# Shaping a nanobody against an antitoxin protein

The target is an antitoxin Xre/MbcA/ParS-like toxin-binding domain-containing protein.

Target sequence: MTIAQANLLKTIPSRVDTNITLGMIKADKVGPQHLQAIKDLTLFNDEKISDWLDISVKTFRSYKKPHSIIKARIKEHAVMALSLIKHGIEVFGTNENFATWLEKENFFFDKKAPIEFMDTHSGIKFIDDRLTGIEYGDNA

Starting nanobody, numbered sequentially along the chain: QLQLVESGGGLVQAGGSLRLSCTASGSTGITGWFRQGPGKEREFVAYIIVSSGSTYYADSVKGRFTISRDNAKNTLYLQMNSLKSEDTAVYYCAAISRADPLNEVWGKGTRVTVSS

The two are predicted to dock like this:
Amino acid sequence: MTIAQANLLKTIPSRVDTNITLGMIKADKVGPQHLQAIKDLTLFNDEKISDWLDISVKTFRSYKKPHSIIKARIKEHAVMALSLIKHGIEVFGTNENFATWLEKENFFFDKKAPIEFMDTHSGIKFIDDRLTGIEYGDNA
Amino acid sequence: QLQLVESGGGLVQAGGSLRLSCTASGSTGITGWFRQGPGKEREFVAYIIVSSGSTYYADSVKGRFTISRDNAKNTLYLQMNSLKSEDTAVYYCAAISRADPLNEVWGKGTRVTVSS
Repeated sequence: MTIAQANLLKTIPSRVDTNITLGMIKADKVGPQHLQAIKDLTLFNDEKISDWLDISVKTFRSYKKPHSIIKARIKEHAVMALSLIKHGIEVFGTNENFATWLEKENFFFDKKAPIEFMDTHSGIKFIDDRLTGIEYGDNA
Repeated sequence: QLQLVESGGGLVQAGGSLRLSCTASGSTGITGWFRQGPGKEREFVAYIIVSSGSTYYADSVKGRFTISRDNAKNTLYLQMNSLKSEDTAVYYCAAISRADPLNEVWGKGTRVTVSS
């Protein structure tokens, strides 16, 4: 992770927060560097990230180029995804463990992998709520 | 590691009530009940997110079953009212904990039989 990428991530909430997300979009603070950060933090390939962003691989690669004009829906999705990734790394300790969990089917996600819910904003919030549950479980 | 022990299963007449218990040997973050009826796949019944107290129910049990937890005893409950023959199943307690969040933990199950 570069110094620039670390500074970028400081502006991203570590829990999914739709008000902050919409504020960042309105202030034009979301761009290609956010899409690159998703790839770098998740270790997923372009095809997988494109699937749950619901865009083509070509579009995803284009959006990572400097000065690209990115649709508001994708900006919102990207910030919410980054917030989820930050939260997941906090809970699982490493991005590798979080990525493993995202791809593993489990019964609390109706026998689906959590990553299958990332293609909607509601799905991302659903995942994030479960991360909070895991994070703050009962205290002994 | 985390262990879950269910109890409270038995034979009950349709329209009756039964309370299941699940005692955990350690901390749980998300915990809930699943069931497997004869010849069926294991299915969701209810779960609770321990930190918030938020509860979630399968449509087939809403209004009849209540999930709750006693945090001091590390015990999860399922109050089952207005039981129907289709509720006959082995009921399993399951949890995800902070200590090993990649792996769900399951109990051995407790059998509930609802006679008509």

All structures and binding outcomes here are computed predictions, and none comes from an assay.

## 1. S51->Y

The starting nanobody is our first template, the best design so far. Its S51, in the CDR2 loop, rests against target Y136. What does the mutation S51->Y do?

Prediction: It is expected to enhance affinity. Y51 keeps target Y136 and also reaches T132, so the ring probably helps by covering more of that helix. This variant becomes the template.

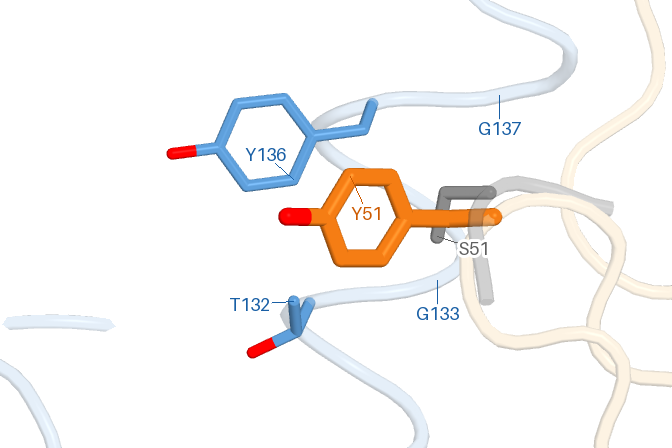
S51->Y beside target T132, G133, Y136 and G137, with the old side chain gray, the new one orange and target residues blue. In every panel, a dashed line is a polar contact in that particular model; the description keeps to bonds found in a majority of the models.

## 2. A94->V

Binder A94, at the base of CDR3, touches target F108. How does the bulkier A94->V fare?

Prediction: Expected affinity is about the same, and the template stays. V94 meets the same ring, and binder Y47 gains a hydrogen bond to the F108 backbone. There seems to be room for valine, but little reward.

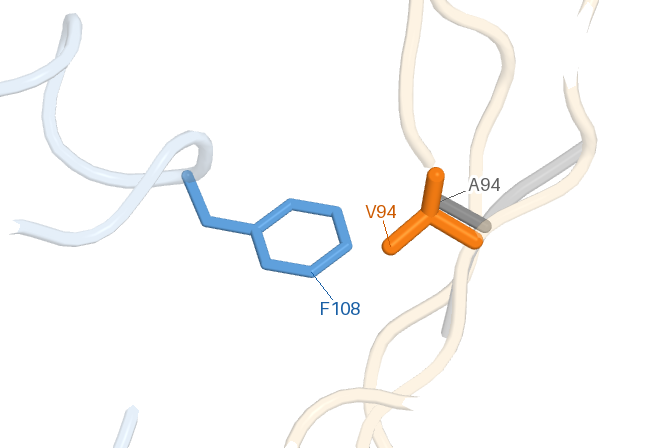
A94->V beside target F108.

## 3. I96->V and E104->N

In CDR3, binder I96 contacts target F108 and I134. Binder E104 lies against target N106, F107 and F108, hydrogen bonding to the F107 backbone. What follows from I96->V with E104->N?

Prediction: The pair brings a predicted gain, and both mutations enter the template. V96 keeps only target I134, while N104 hydrogen bonds to target N106 and still touches F108. A neutral amide may suit this aromatic loop better than a charge, though this variant cannot separate the two mutations.

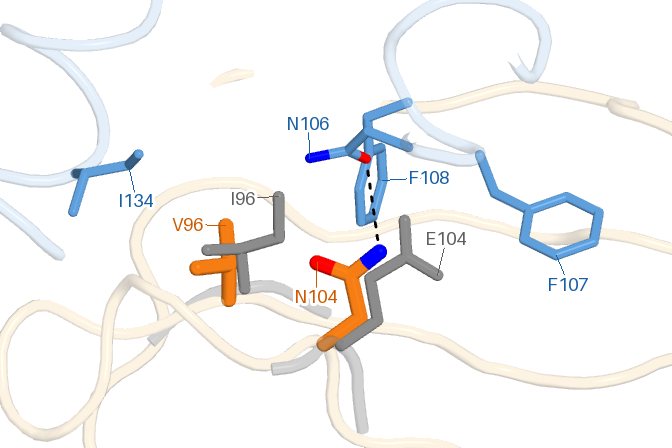
I96->V and E104->N with target N106, F107, F108 and I134.

## 4. I30->L and S97->G

Binder I30, in CDR1, sits against target F108, R130 and I134, while S97 in CDR3 only grazes I134. What happens with I30->L and S97->G?

Prediction: They are expected to reduce affinity and are dropped. L30 loses target I134, and G97 makes only glancing contacts. Leucine's different branching may fit less snugly, or glycine may loosen CDR3.

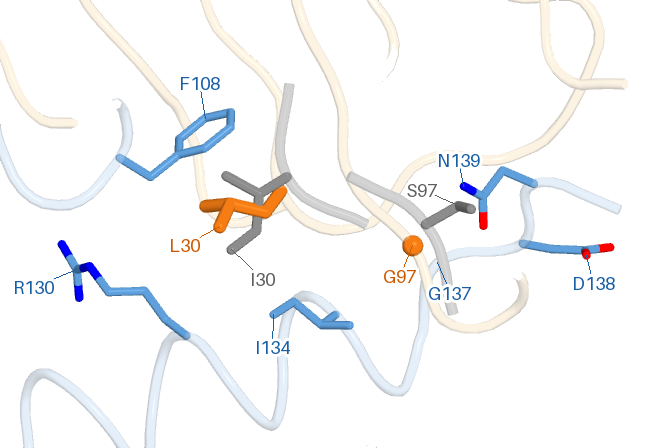
I30->L and S97->G with target F108, R130, I134, G137, D138 and N139.

## 5. T28->S and R98->L

Binder T28, in CDR1, shares a backbone hydrogen bond with target D138. In CDR3, R98 bonds to the backbones of target E90 and E135 and contacts V91, I134 and E135. What do T28->S and R98->L do together?

Prediction: The predicted loss is large, so the template stands. The variant cannot be placed reliably on the target. Leucine lacks arginine's side-chain hydrogen bond donors, a plausible cause, although T28->S may contribute.

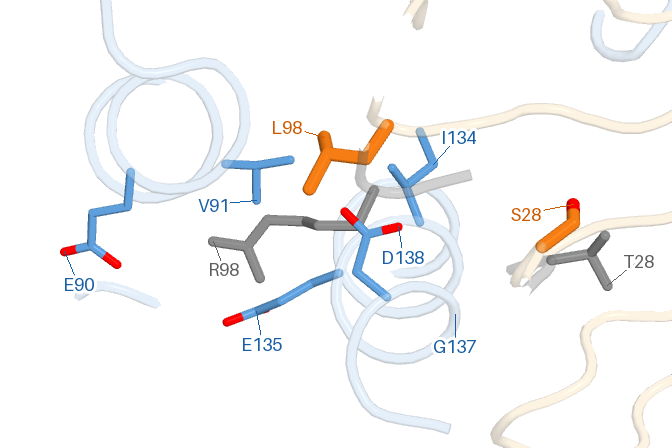
T28->S and R98->L with target E90, V91, I134, E135, G137 and D138.

## 6. Y56->S and R98->Q

Binder Y56, at the edge of CDR2, leans on target R130, while binder R98 bridges the backbones of target E90 and E135. How does Y56->S with R98->Q compare with the template?

Prediction: It is expected to reduce affinity sharply and is set aside. No dependable bound structure emerges. Glutamine may be too short to bridge the helices, or losing the tyrosine ring may be responsible.

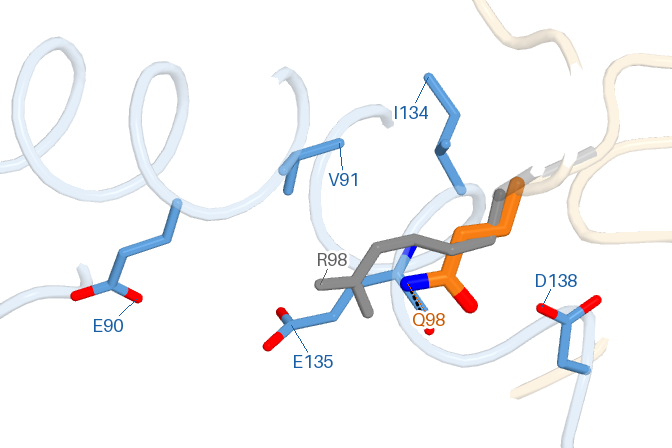
R98->Q with target E90, V91, I134, E135 and D138.

## 7. Y51->N and N104->E

Binder Y51 now covers target T132, G133, Y136 and A140, and binder N104 bonds to target N106 and touches F108. What comes of Y51->N with N104->E?

Prediction: A large predicted loss follows, and neither is kept. N51 retains only target Y136, while E104 touches target F108 and bonds to the F107 backbone instead of N106. Reduced helix coverage and the returning charge could each be costly.

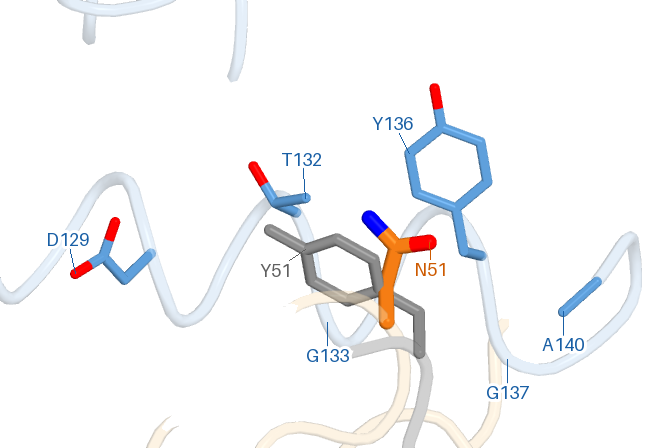
Y51->N with target D129, T132, G133, Y136, G137 and A140.

## 8. G32->Y and A95->G

Binder G32, just after CDR1, and A95, early in CDR3, both only brush target F108. What if G32->Y adds a ring while A95->G removes a methyl group?

Prediction: This is expected to reduce affinity greatly, and the template is unchanged. With no trustworthy placement, there are no new contacts to read. Tyrosine may crowd target F108, or glycine may unsettle the base of CDR3.

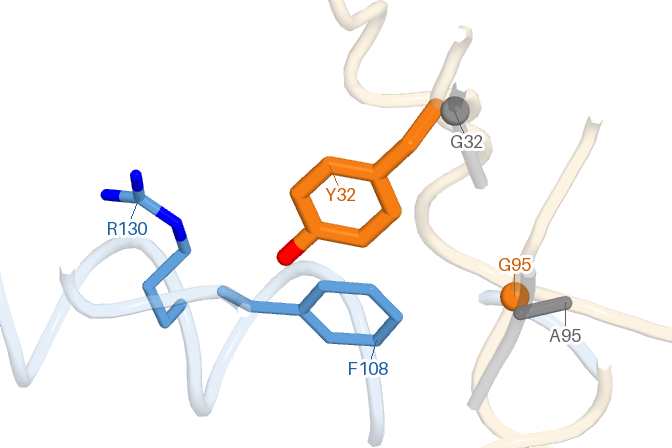
G32->Y and A95->G with target F108 and R130.

## 9. L102->F

Binder L102, in CDR3, lies on a patch formed by target F92, N97, T100 and W101. How does that patch receive L102->F?

Prediction: The result is a predicted loss, so leucine stays. F102 touches the same residues, while elsewhere binder V96 gains target F108 and binder Y51 loses target A140. These contacts do not explain the loss; perhaps the rigid ring fits less well.

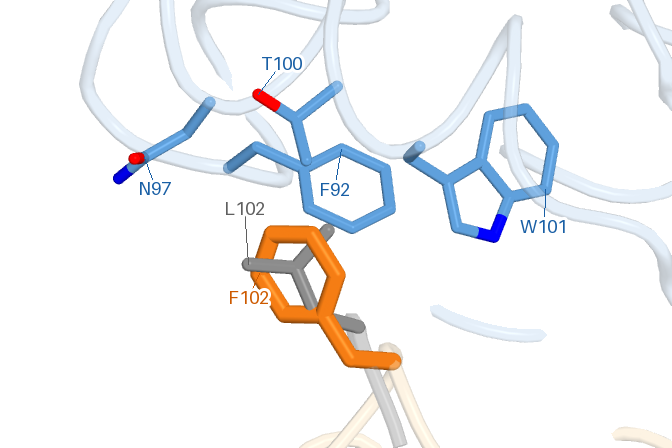
L102->F with target F92, N97, T100 and W101.

## 10. S97->T and L102->F

Binder S97 skims target I134, and binder L102 occupies the target's F92 and W101 patch. What happens when S97->T accompanies L102->F?

Prediction: This pair is also expected to reduce affinity and is discarded. Local contacts hardly change, but binder R69 loses its salt bridge with target D138. Since L102->F is unfavorable alone, the simplest reading is that threonine fails to rescue it.

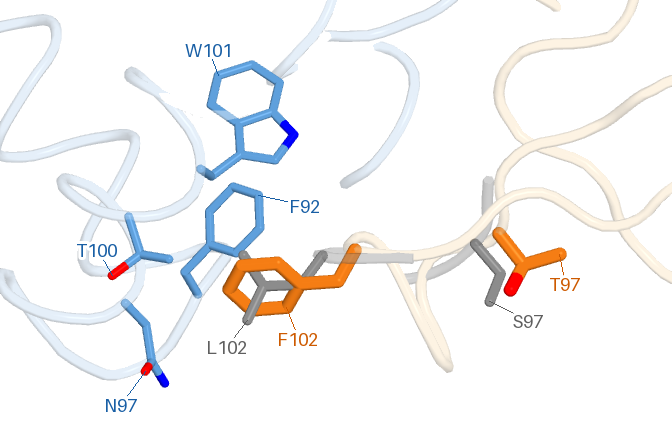
S97->T and L102->F with target F92, N97, T100 and W101.

## 11. Y51->R and R98->L

Binder Y51 lies along the target helix around Y136, and binder R98 bonds to the backbones of target E90 and E135. What is the effect of Y51->R with R98->L?

Prediction: There is a large predicted loss, with no credible bound arrangement, and the template remains. Every variant replacing R98 has fared this way, which suggests the arginine matters, though each also carries another mutation.

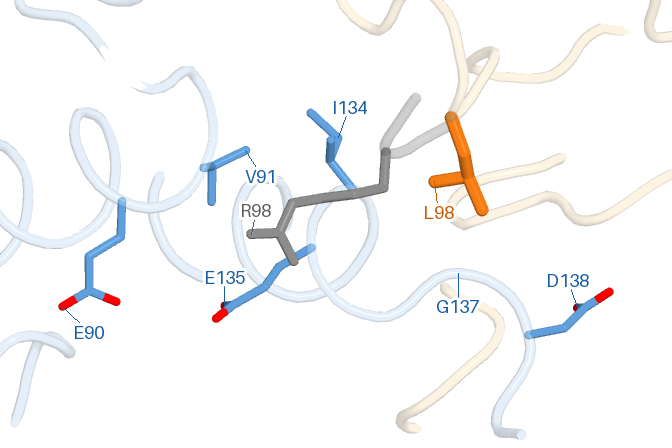
R98->L with target E90, V91, I134, E135, G137 and D138.

## 12. V96->I and P101->V

Within CDR3, binder V96 touches target I134, and binder P101 touches target F92. Where do V96->I and P101->V lead?

Prediction: They are expected to enhance affinity, and both join the template. The restored I96 contacts target F108, F109 and I134, while V101 spreads over target F92, N97, T100 and W101. Fuller hydrophobic packing is the likely reason, but neither mutation can claim the credit alone.

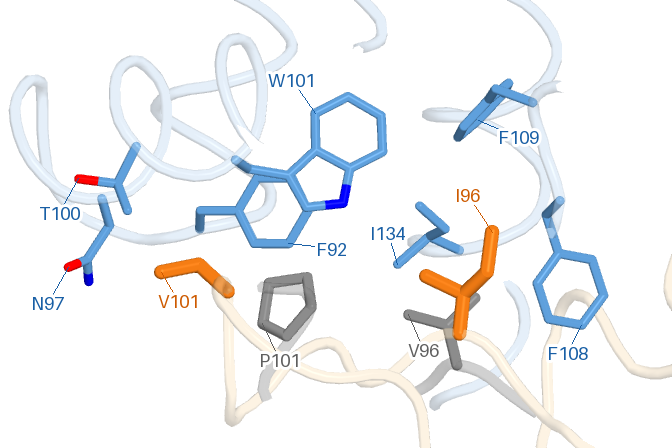
V96->I and P101->V with target F92, N97, T100, W101, F108, F109 and I134, the old binder laid onto the new pose.

## 13. S27->G

Binder S27, in CDR1, now hydrogen bonds to the backbone of target G137. What does removing its side chain with S27->G do?

Prediction: Modelled affinity is essentially unchanged, and the template keeps serine. G27 only grazes target G137 and D138. The lost bond appears to be worth little, perhaps because water can replace it.

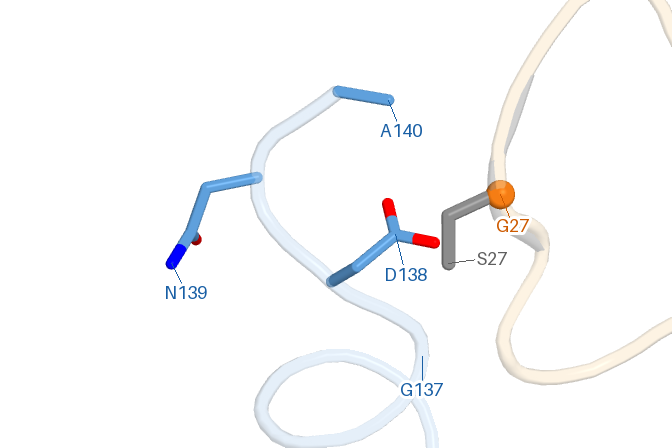
S27->G with target G137, D138, N139 and A140.

## 14. Y51->F

Binder Y51 contacts target T132, G133 and Y136 in this template. What happens when Y51->F takes away its hydroxyl?

Prediction: Neither a clear gain nor a clear loss is predicted, so tyrosine stays. F51 keeps only target Y136. Serine and asparagine also touch that residue, so the useful feature is probably the aromatic ring, with the hydroxyl and wider reach dispensable.

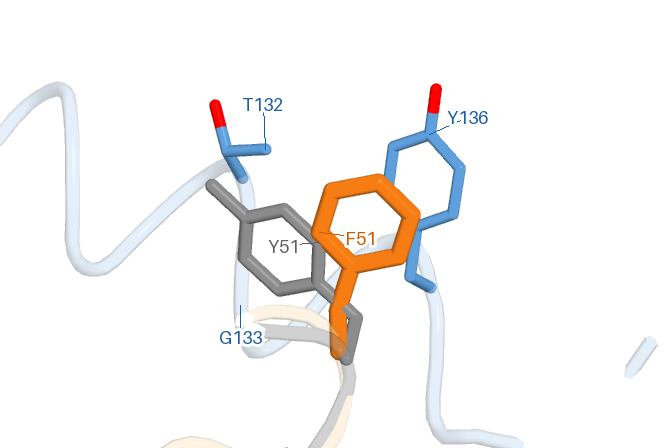
Y51->F with target T132, G133 and Y136.

## 15. I49->Y

Binder I49, in CDR2, rests against target R130. How does an aromatic side chain fare here, in I49->Y?

Prediction: It is expected to reduce affinity steeply and is not adopted. The nanobody has no convincing position on the target. Tyrosine can stack with arginine, but it may be too large for the space against this helix.

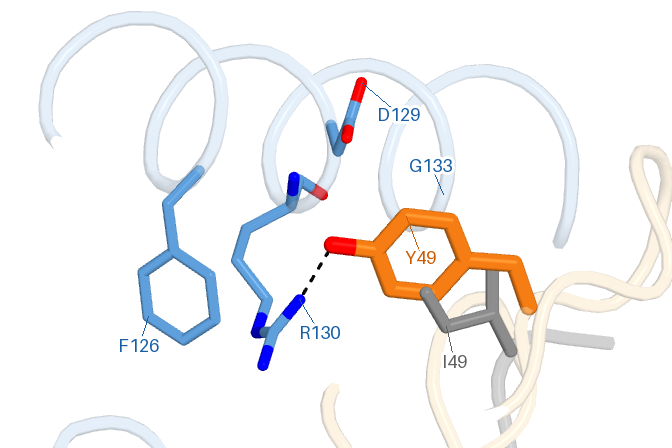
I49->Y with target F126, D129, R130 and G133.

## 16. N104->E

Binder N104 hydrogen bonds to target N106 and touches F108. What does N104->E do on its own?

Prediction: The predicted loss is large, and asparagine is retained. E104 still contacts target N106 and F108 and bonds to the F107 backbone, so contacts alone hardly explain the drop. Partly burying a charge beside aromatic rings is a likely cost. This suggests that position 104 also contributes to the outcomes of variants 3 and 7.

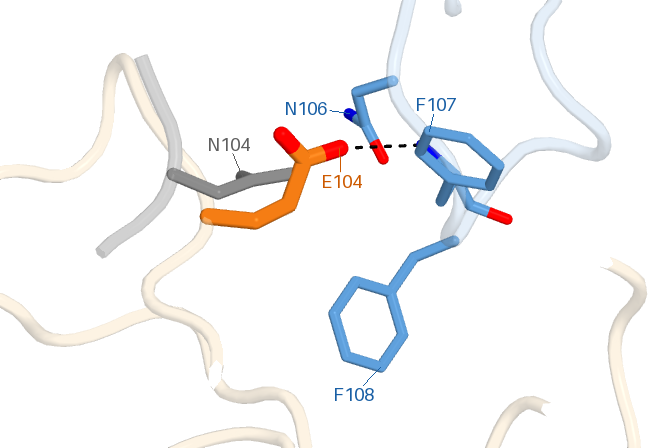
N104->E with target N106, F107 and F108.

## 17. G32->R

Binder G32 makes only faint contact with target F108. What does the long, charged side chain of G32->R bring?

Prediction: It brings a large predicted loss and no reliable complex, so glycine stays. Together with the variant carrying G32->Y, this suggests that bulk here takes up room needed by target F108 or the binder's own CDR3.

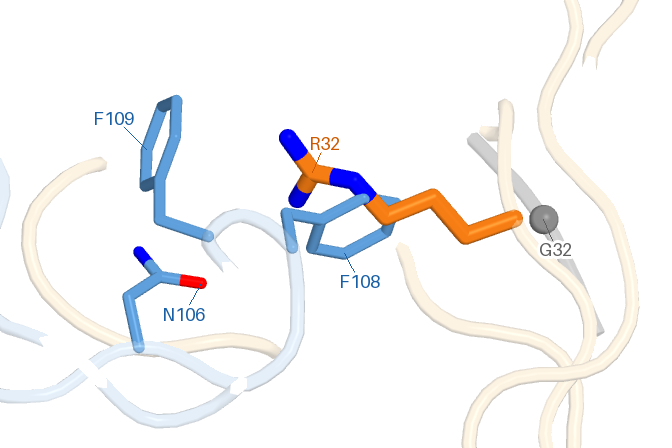
G32->R with target N106, F108 and F109, the variant laid onto the earlier design's pose.

## What this target wants from a binder

The best design is variant 12, with a large predicted gain in affinity over the start and a confidently modelled interface. It carries S51->Y, P101->V and E104->N, with position 96 back at isoleucine.

Final nanobody: QLQLVESGGGLVQAGGSLRLSCTASGSTGITGWFRQGPGKEREFVAYIIVYSGSTYYADSVKGRFTISRDNAKNTLYLQMNSLKSEDTAVYYCAAISRADVLNNVWGKGTRVTVSS

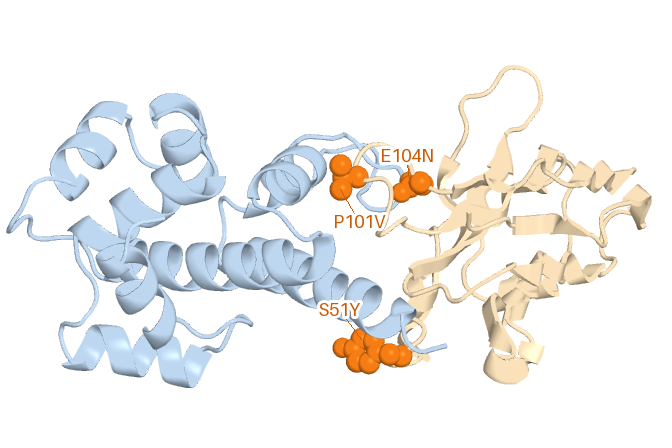
The final complex, with the target pale blue, the binder pale orange and side chains that differ from the start as orange spheres.

The predictions favor a largely hydrophobic cradle for target F107 and F108, built from binder I30, F34, Y47, A94, I96 and W106. Beside it, they strongly prefer neutral asparagine to glutamate at binder position 104, while binder E41 forms a salt bridge with target K111.

Along the target's helices, they favor an aromatic ring at binder position 51 against target Y136, with binder Y47, I49 and Y56 around target R130. Binder V101 covers target F92 and W101, and binder R98 bonds to the target's V91 backbone and pairs with D138, though support for both comes only from paired mutations.

Binder positions 27 and 94 tolerate the small changes tried. The predictions argue against bulk at binder position 32, tyrosine at 49, phenylalanine at 102 and glutamate at 104, and they counsel caution in replacing R98.